# Side-chain replacements in a nanobody against a tail assembly chaperone

The starting design is a 125-residue nanobody (VHH), modelled against a tail assembly chaperone with CDR2 and CDR3 making most of the contact.

Target sequence: MREFTTSAKVAQQAGDGNKLPDVKFKLDKVEMTCRAPKDAQLAYLVAAASTSRTQEDQVAAVLDFFEQTLDPMSLRVFRKRLLDTDDEFDFSDAMGIFTHVVEEWSARPTGSGSDS

Starting nanobody: QVQLQESGGGLVQPGGSLRLSCAASGFTTSILIMGWFRQAPGKEREFVAASIVAGLSTNYADSVKGRFTISTDNAKNTVYLQMNSLNSGDTAVYYCAAKTSLRGGPDRPENYDYWGQGTQVTVSS

This is the structural model for those sequences.
């Protein structure tokens, strides 16, 4: 029987310049946090996106990613709004949030303005 | 060993179309962004388009929006650049590039880890 041991102590790679930060954003007036993903979570997202054939498949890949990366309170708000028939928050908004999170990870979006 | 191989370049008349391909192979880590850049003689390499996370998001330089479309065939590990309504300003060597991190803008060539050798696109009468 082979034993595999997780390497939790090698966490001092924070000075590597490629580390992704947590992203904070507002959904209307509620502060939300997308936590920095692990490499495995990004690989899973790429795999799901790579097999997506429809817009619905693409949205499902993004939603599955947010299930893993939104902090618990943010996830509850996100799901509550997305699944509420009377709420206007829908797929295009979820994809817009994903695009914003990716832009924040880029550190310097192109263009001159701040997004308010 | 990582390889990016562009194809589809050539000579085309103004107003014409070309489709560039970039096949990727030899990767040991996930490719998160595939980008297209171009370089005209005497100019710096400039951003054209990027496919972010297998096309979940796309980004285009302002000069090509509405004329160029980036797409992917993930079964072949291939990204495409469909170029329509070509004009003389589009004449350049086009490079495919791959980025293994989401950190850093997709529009900056220094953020990309792997590069193809380039394919020439020439728009002339």
């Amino acid at each position: 029987m082979r034993e595999f041991t997780t390497s939790a102590k090698v966490a001092q790679q924070a000075g590597d310049g490629n580390k992704l930060p947590d992203v904070k954003f507002k959904l209307d007036k509620v502060e939300m946090t997308c936590r920095a993903p692990k490499d495995a979570q990004l690989a899973y997202l790429v795999a799901a996106a790579s097999t997506s054939r429809t817009q619905e498949d693409q949205v499902a890949a993004v939603l599955d990613f947010f299930e893993q990366t939104l902090d618990p309170m943010s996830l509850r708000v996100f799901r509550k709004r997305l699944l509420d028939t009377d709420d206007e928050f829908d797929f295009s908004d979820a994809m817009g949030i994903f695009t914003h999170v990716v832009e924040e990870w880029s550190a310097r979006p192109t263009g001159s303005g701040s997004d308010s | 060993q990582v390889q990016l191989q562009e194809s589809g370049g050539g000579l085309v008349q103004p107003g014409g179309s070309l489709r560039l391909s970039c096949a990727a192979s030899g990767f040991t880590t996930s490719i998160l962004i595939m980008g297209w850049f171009r370089q005209a003689p005497g100019k710096e390499r400039e951003f054209v388009a990027a496919s972010i996370v297998a096309g979940l998001s796309t980004n285009y330089a302002d000069s090509v929006k509405g004329r160029f479309t980036i797409s992917t065939d993930n079964a072949k590990n291939t990204v495409y650049l469909q170029m329509n309504s070509l004009n003389s300003g589009d004449t350049a060597v086009y490079y495919c590039a791959a980025k293994t991190s989401l950190r850093g803008g997709p529009d900056r060539p220094e953020n990309y880890d792997y590069w193809g050798q380039g394919t020439q696109v020439t728009v002339s009468s």

Numbering is sequential along each chain, with no antibody scheme. In CDR2, Ile52, Val53, Ala54 and Leu56 lie against a largely hydrophobic helical surface that includes target Leu45, Val46, Ala49, Phe98 and Val102. Framework Asn74 meets target Ser50. In CDR3, Leu102 rests against target Leu20 and Trp105, while Arg103, Gly104 and Gly105 hydrogen-bond to the target's backbone.

All structures and outcomes here come from computation, and none has been measured. Each design is made from the best design so far and compared with it; replacements are always in the nanobody.

## Leu102 to His

Predicted binding deteriorates sharply with Leu102 to His. The leucine lies against target Leu20 and Trp105, whereas the histidine design cannot be placed reliably. A polar ring is probably a poor partner for these greasy side chains.

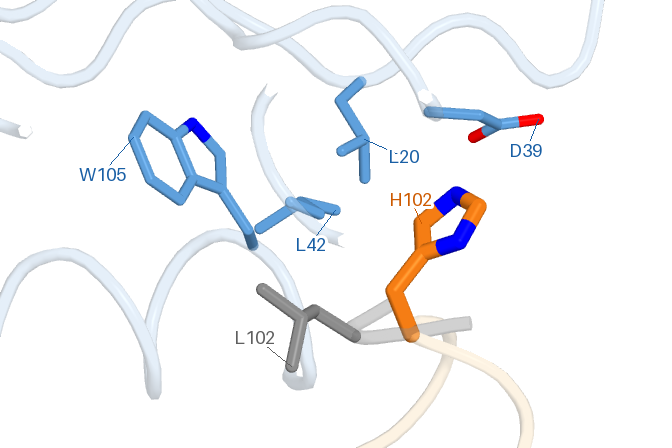
Leu102 to His near target Leu20, Asp39, Leu42 and Trp105, with the old side chain gray, the new one orange and target residues blue. Here and below, any dashes link polar atoms that lie close in one sampled model; the text follows the consensus of the predictions, so the two can differ.

## Leu56 to Gln

The bottom line on Leu56 to Gln is much poorer predicted binding. Leu56 nestles among target Leu45, Ala49, Gln58, Val62 and Phe98, and with glutamine no dependable pose emerges. An amide in this mostly nonpolar pocket would likely give up water without finding adequate hydrogen-bond partners.

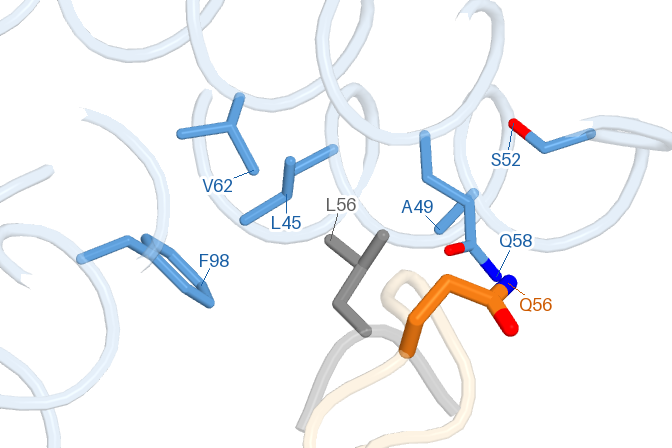
Leu56 to Gln, laid onto the earlier pose, near target Leu45, Ala49, Gln58, Val62 and Phe98.

## Gly104 to Arg

For Gly104 to Arg, predicted affinity is maintained. Glycine's backbone hydrogen bond to target Trp105 gives way to glancing contact with Trp105 and Ser106. The position seems to accept a long side chain without benefiting, so glycine stays.

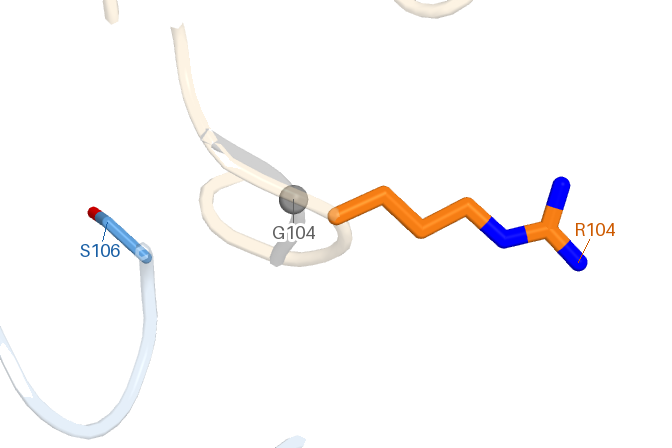
Gly104 to Arg beside target Ser106.

## Leu56 to Arg and Arg103 to Pro

Leu56 to Arg with Arg103 to Pro is computed to be very unfavorable. No trustworthy pose remains to compare with Leu56's pocket contacts or Arg103's hydrogen bonds to the backbone of target Gly17 and Lys19. Either could be responsible: arginine brings charge to a nonpolar site, and proline constrains the loop and cannot donate hydrogen bonds.

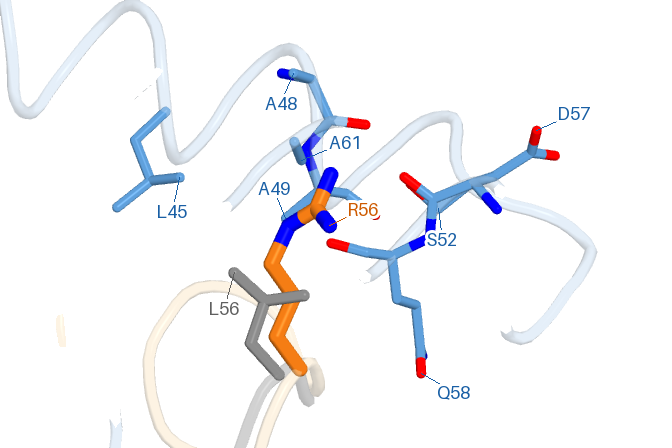
Leu56 to Arg, laid onto the earlier pose, near target Leu45, Ala49, Asp57 and Gln58.

## Ala54 to Gly

With Ala54 to Gly applied, binding is predicted to be reduced. Alanine sits against target Ala49 and Ser50, while glycine only grazes Ala49. Nanobody Arg103 gains contact with target Leu20, but this apparently cannot offset the missing methyl group and perhaps a looser CDR2.

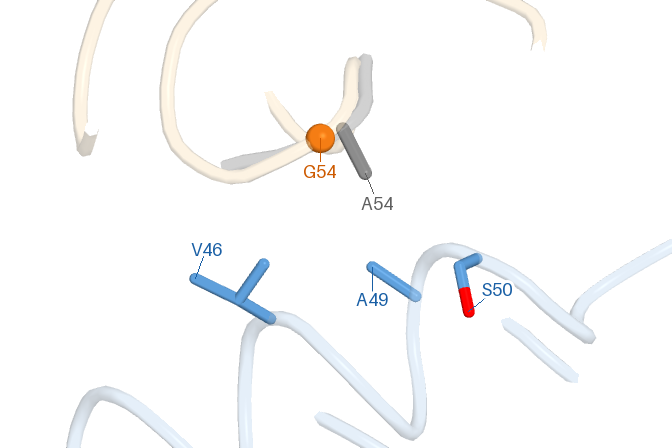
Ala54 to Gly near target Val46, Ala49 and Ser50.

## Asp107 to Glu

The Asp107 to Glu variant is expected to bind about as tightly as the best design so far. Neither acid keeps a steady contact with the target, so the extra length probably changes little. Aspartate is retained.

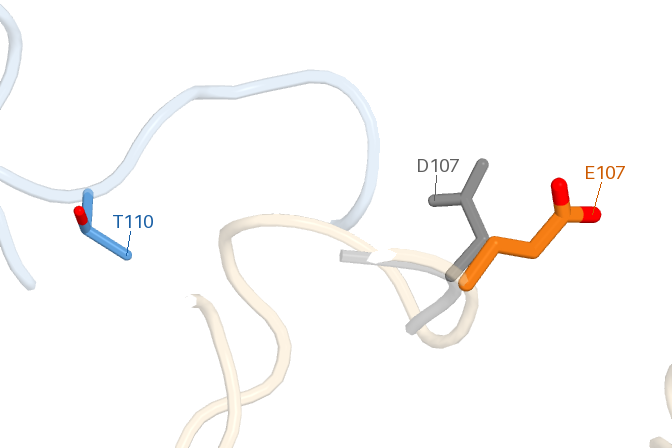
Asp107 to Glu, shown with target Thr110.

## Leu56 to Val

Modelled binding deteriorates after Leu56 to Val. Valine keeps target Phe98 but loses Leu45, Ala49, Gln58 and Val62, even as nanobody Asn74 gains a hydrogen bond to the Ala49 backbone. Being hydrophobic seems insufficient here: the side chain also needs enough reach.

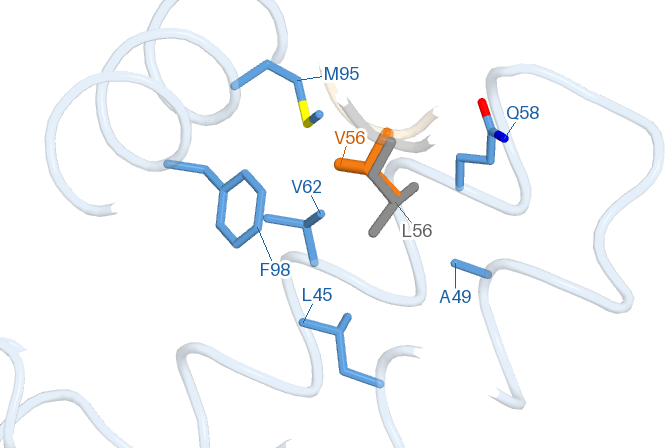
Leu56 to Val among target Leu45, Ala49, Gln58, Val62, Met95 and Phe98.

## Leu32 to Thr and Ile52 to Leu

Leu32 to Thr with Ile52 to Leu comes out with poorer predicted binding. CDR1's Leu32 brushes target Leu42 and Val46, and threonine brushes only Val46; either residue at 52 contacts target Val102. The pose shifts, bringing nanobody Leu102 onto target Leu42 and taking Leu56 off target Leu45. That disturbance may explain the loss, but this design cannot assign it to one replacement.

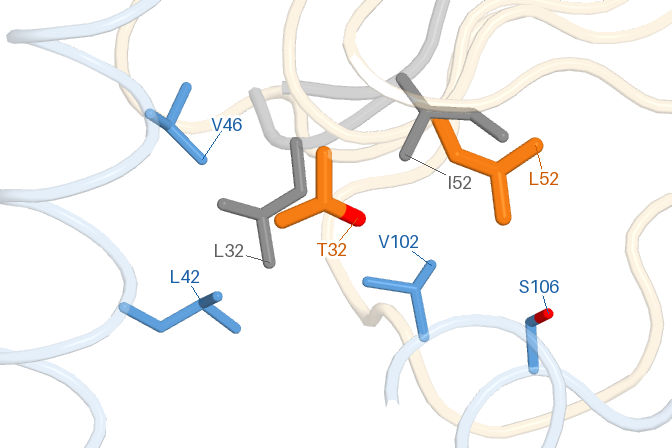
Leu32 to Thr and Ile52 to Leu with target Leu42, Val46, Val102 and Ser106.

## Ser101 to Val

Computed affinity holds steady with Ser101 to Val. Valine makes fuller contact with target Asn18 than serine does, but a nonpolar group probably earns little against a polar amide. Serine remains.

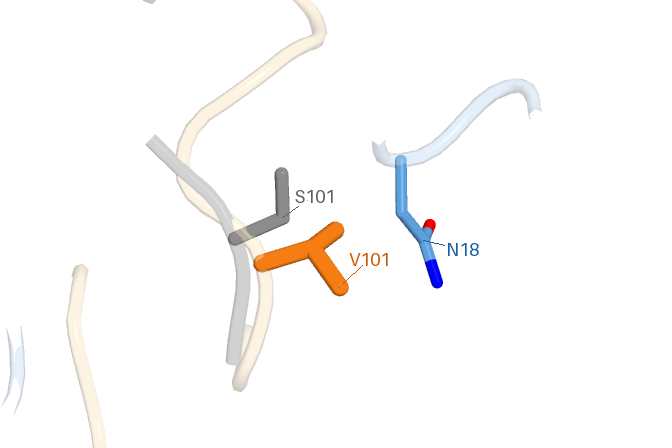
Ser101 to Val beside target Asn18.

## Ile52 to Leu and Arg103 to Ile

The prediction for Ile52 to Leu with Arg103 to Ile is unfavorable. Position 52 still meets target Val102. Ile103 lies along target Asn18, Lys19 and Leu20, giving up arginine's hydrogen bonds. Nanobody Val53 loses target Val46, while Asn74 gains a hydrogen bond to the target Ala49 backbone. Both loops change, so the cause is unresolved.

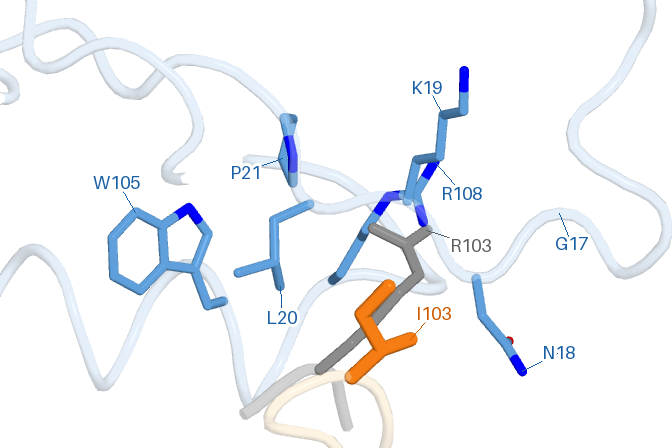
Arg103 to Ile near target Gly17, Asn18, Lys19, Leu20, Trp105 and Arg108.

## Arg103 to Leu and Gly105 to Gln

With Arg103 to Leu and Gly105 to Gln applied, predicted binding is enhanced. Leu103 gives up the hydrogen bonds to target Gly17 and Lys19, keeps Asn18, and reaches Leu20, Arg108 and Thr110. Gln105 preserves glycine's backbone hydrogen bond with target Ser106, and nanobody Leu102 now forms one with Ser106 too.

Broader packing and closer backbone pairing plausibly outweigh the lost bonds, though neither replacement can be credited alone. Both carry forward in the new best design so far.

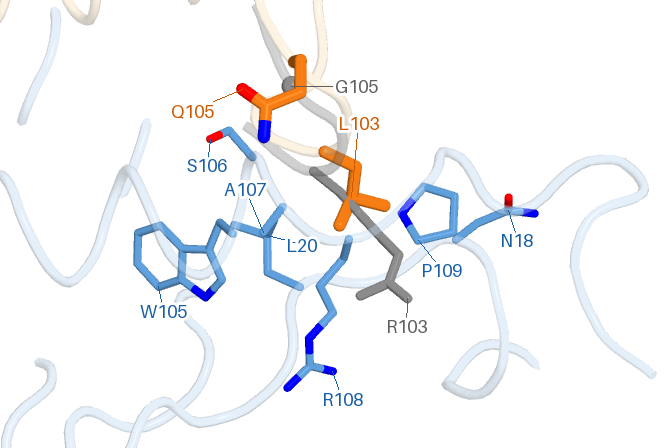
Arg103 to Leu and Gly105 to Gln near target Asn18, Leu20, Trp105, Ser106 and Arg108.

## Ile52 to Leu

Taken alone, Ile52 to Leu is expected to bind less tightly than the best design so far. Leucine presses against target Val102, which isoleucine now only skims. However, nanobody Val53 loses target Val46, and Ala54 and Asn74 lose their contact and hydrogen bond, respectively, with target Ser50. The different branching may unseat the neighboring residues.

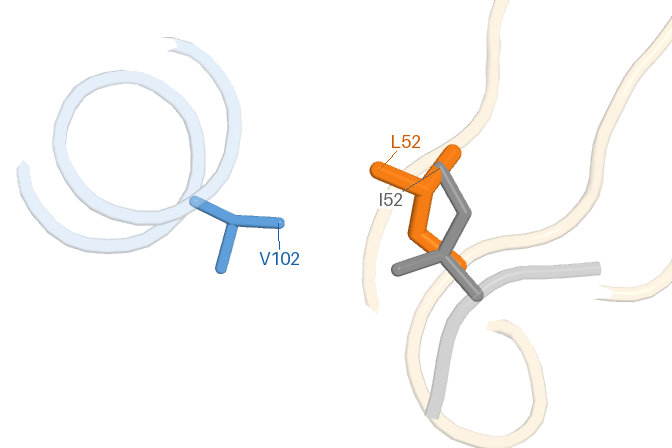
Ile52 to Leu beside target Val102.

## Leu56 to Phe and Gly104 to Asn

Predicted binding deteriorates greatly after Leu56 to Phe with Gly104 to Asn. The ring trades target Leu45 for Met95, while nanobody Val53 and Ala54 lose their contacts with target Val46, Ala49 and Ser50. Asn104 only brushes target Ser106, where glycine has backbone hydrogen bonds with Ser106 and Arg108.

New hydrogen bonds, from nanobody Ser57 to target Glu103 and from Asn74 to target Ala49, do not rescue the design. An oversized ring, disrupted backbone pairing or both could be the cause.

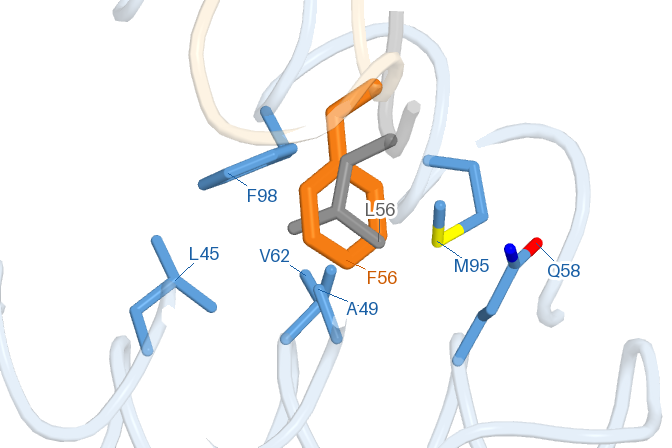
Leu56 to Phe among target Leu45, Ala49, Gln58, Val62, Met95 and Phe98.

## Ser30 to Lys

Ser30 to Lys gives far poorer modelled binding. This CDR1 serine sits lightly against target Ala43, and the lysine design has no reliable placement. A long, charged side chain may be hard to accommodate so close to a nonpolar helix face.

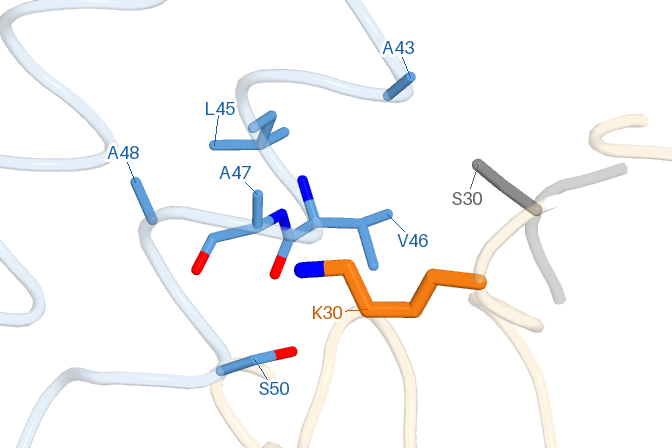
Ser30 to Lys, laid onto the earlier pose, near target Ala43, Val46, Ala47 and Ser50.

## Ser30 to Thr

For Ser30 to Thr, predicted affinity improves. Where serine just grazes target Ala43, threonine settles against target Val46. Its added methyl likely supplies nonpolar contact without lysine's length or charge. Thr30 joins Leu103 and Gln105 in the best design so far.

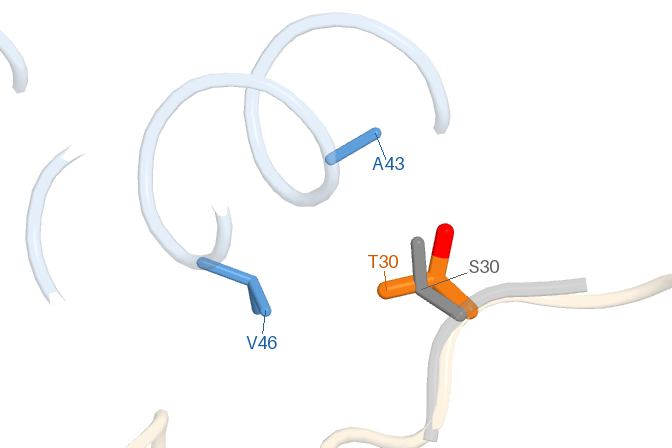
Ser30 to Thr near target Ala43 and Val46.

## Leu103 to Ile and Asn111 to Ile

Leu103 to Ile with Asn111 to Ile is computed to be unfavorable. Ile103 keeps target Asn18 and Leu20 but loses Arg108 and Thr110, and position 111 loses its faint contact with Thr110. Nanobody Leu102 gains target Leu42, but the backbone hydrogen bonds from Leu102 to target Ser106 and from Gly104 to target Arg108 disappear. CDR3 seems less well seated, through either replacement or both.

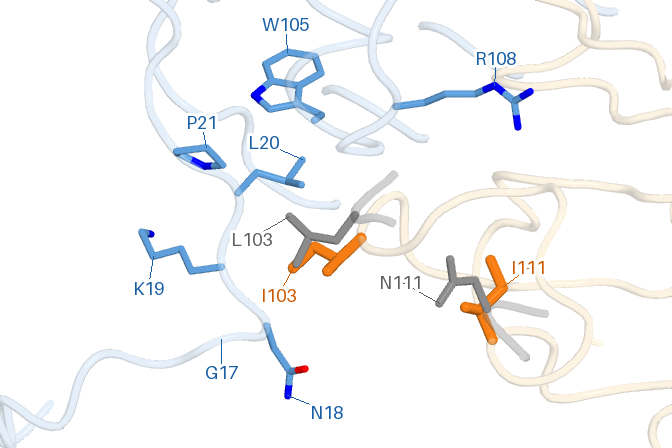
Leu103 to Ile near target Asn18, Leu20, Trp105 and Arg108.

## Leu56 to Ile

With Leu56 to Ile applied, binding is predicted to be maintained. Isoleucine keeps target Ala49, Gln58 and Phe98 and exchanges Leu45 for Val62. Matching leucine's size and hydrophobicity, it appears to fill the pocket comparably, which valine does not. Leucine stays.

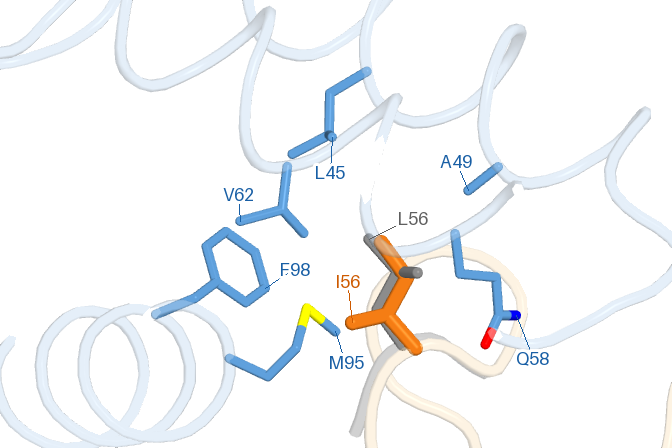
Leu56 to Ile among target Leu45, Ala49, Gln58, Val62, Met95 and Phe98.

## Ile52 to Leu alongside Thr30

Made in the Thr30 background, the Ile52 to Leu variant is expected to bind less tightly than the best design so far. Leucine again makes fuller contact with target Val102, and this time the contacts do not explain the loss. Isoleucine is kept.

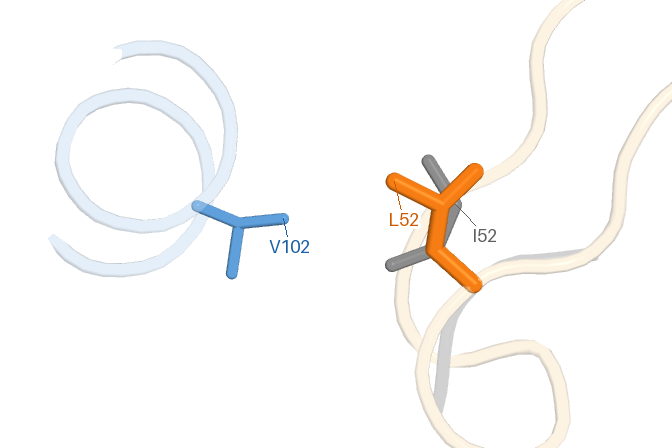
Ile52 to Leu next to target Val102.

## What the predictions favor

The best design overall carries Ser30 to Thr, Arg103 to Leu and Gly105 to Gln. It is predicted to bind far better than the starting design, with moderate confidence in the modelled interface.

Final nanobody: QVQLQESGGGLVQPGGSLRLSCAASGFTTTILIMGWFRQAPGKEREFVAASIVAGLSTNYADSVKGRFTISTDNAKNTVYLQMNSLNSGDTAVYYCAAKTSLLGQPDRPENYDYWGQGTQVTVSS

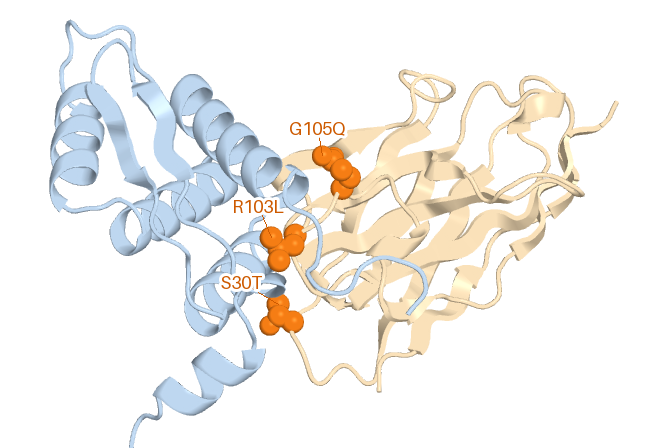
The final complex, with the target pale blue, the nanobody pale orange and side chains that differ from the start as orange spheres.

On the target's helical face, the predictions favor closely fitted, mostly nonpolar side chains. Nanobody position 56 wants leucine or isoleucine in the pocket around target Ala49 and Phe98. Val53 covers target Leu45 and Val46, Ala54 supplies a methyl against Ala49 and Ser50, and Thr30 adds contact with Val46. Position 52 does better with isoleucine, even though leucine touches the target more.

In CDR3, the favored arrangement has Leu102 against target Leu20 and Trp105, and Leu103, tested together with Gln105, spanning target Asn18 to Thr110. Leu102, Gly104 and Gln105 pair through their backbones with target Ser106, and Gly104 also with Arg108. The replacements tried at nanobody positions 101 and 107 make little difference.

The predictions argue against histidine at 102, glutamine or valine at 56, glycine at 54 and lysine at 30. Arginine or phenylalanine at 56 and proline or isoleucine at 103 are also suspect, although they appear only in paired replacements.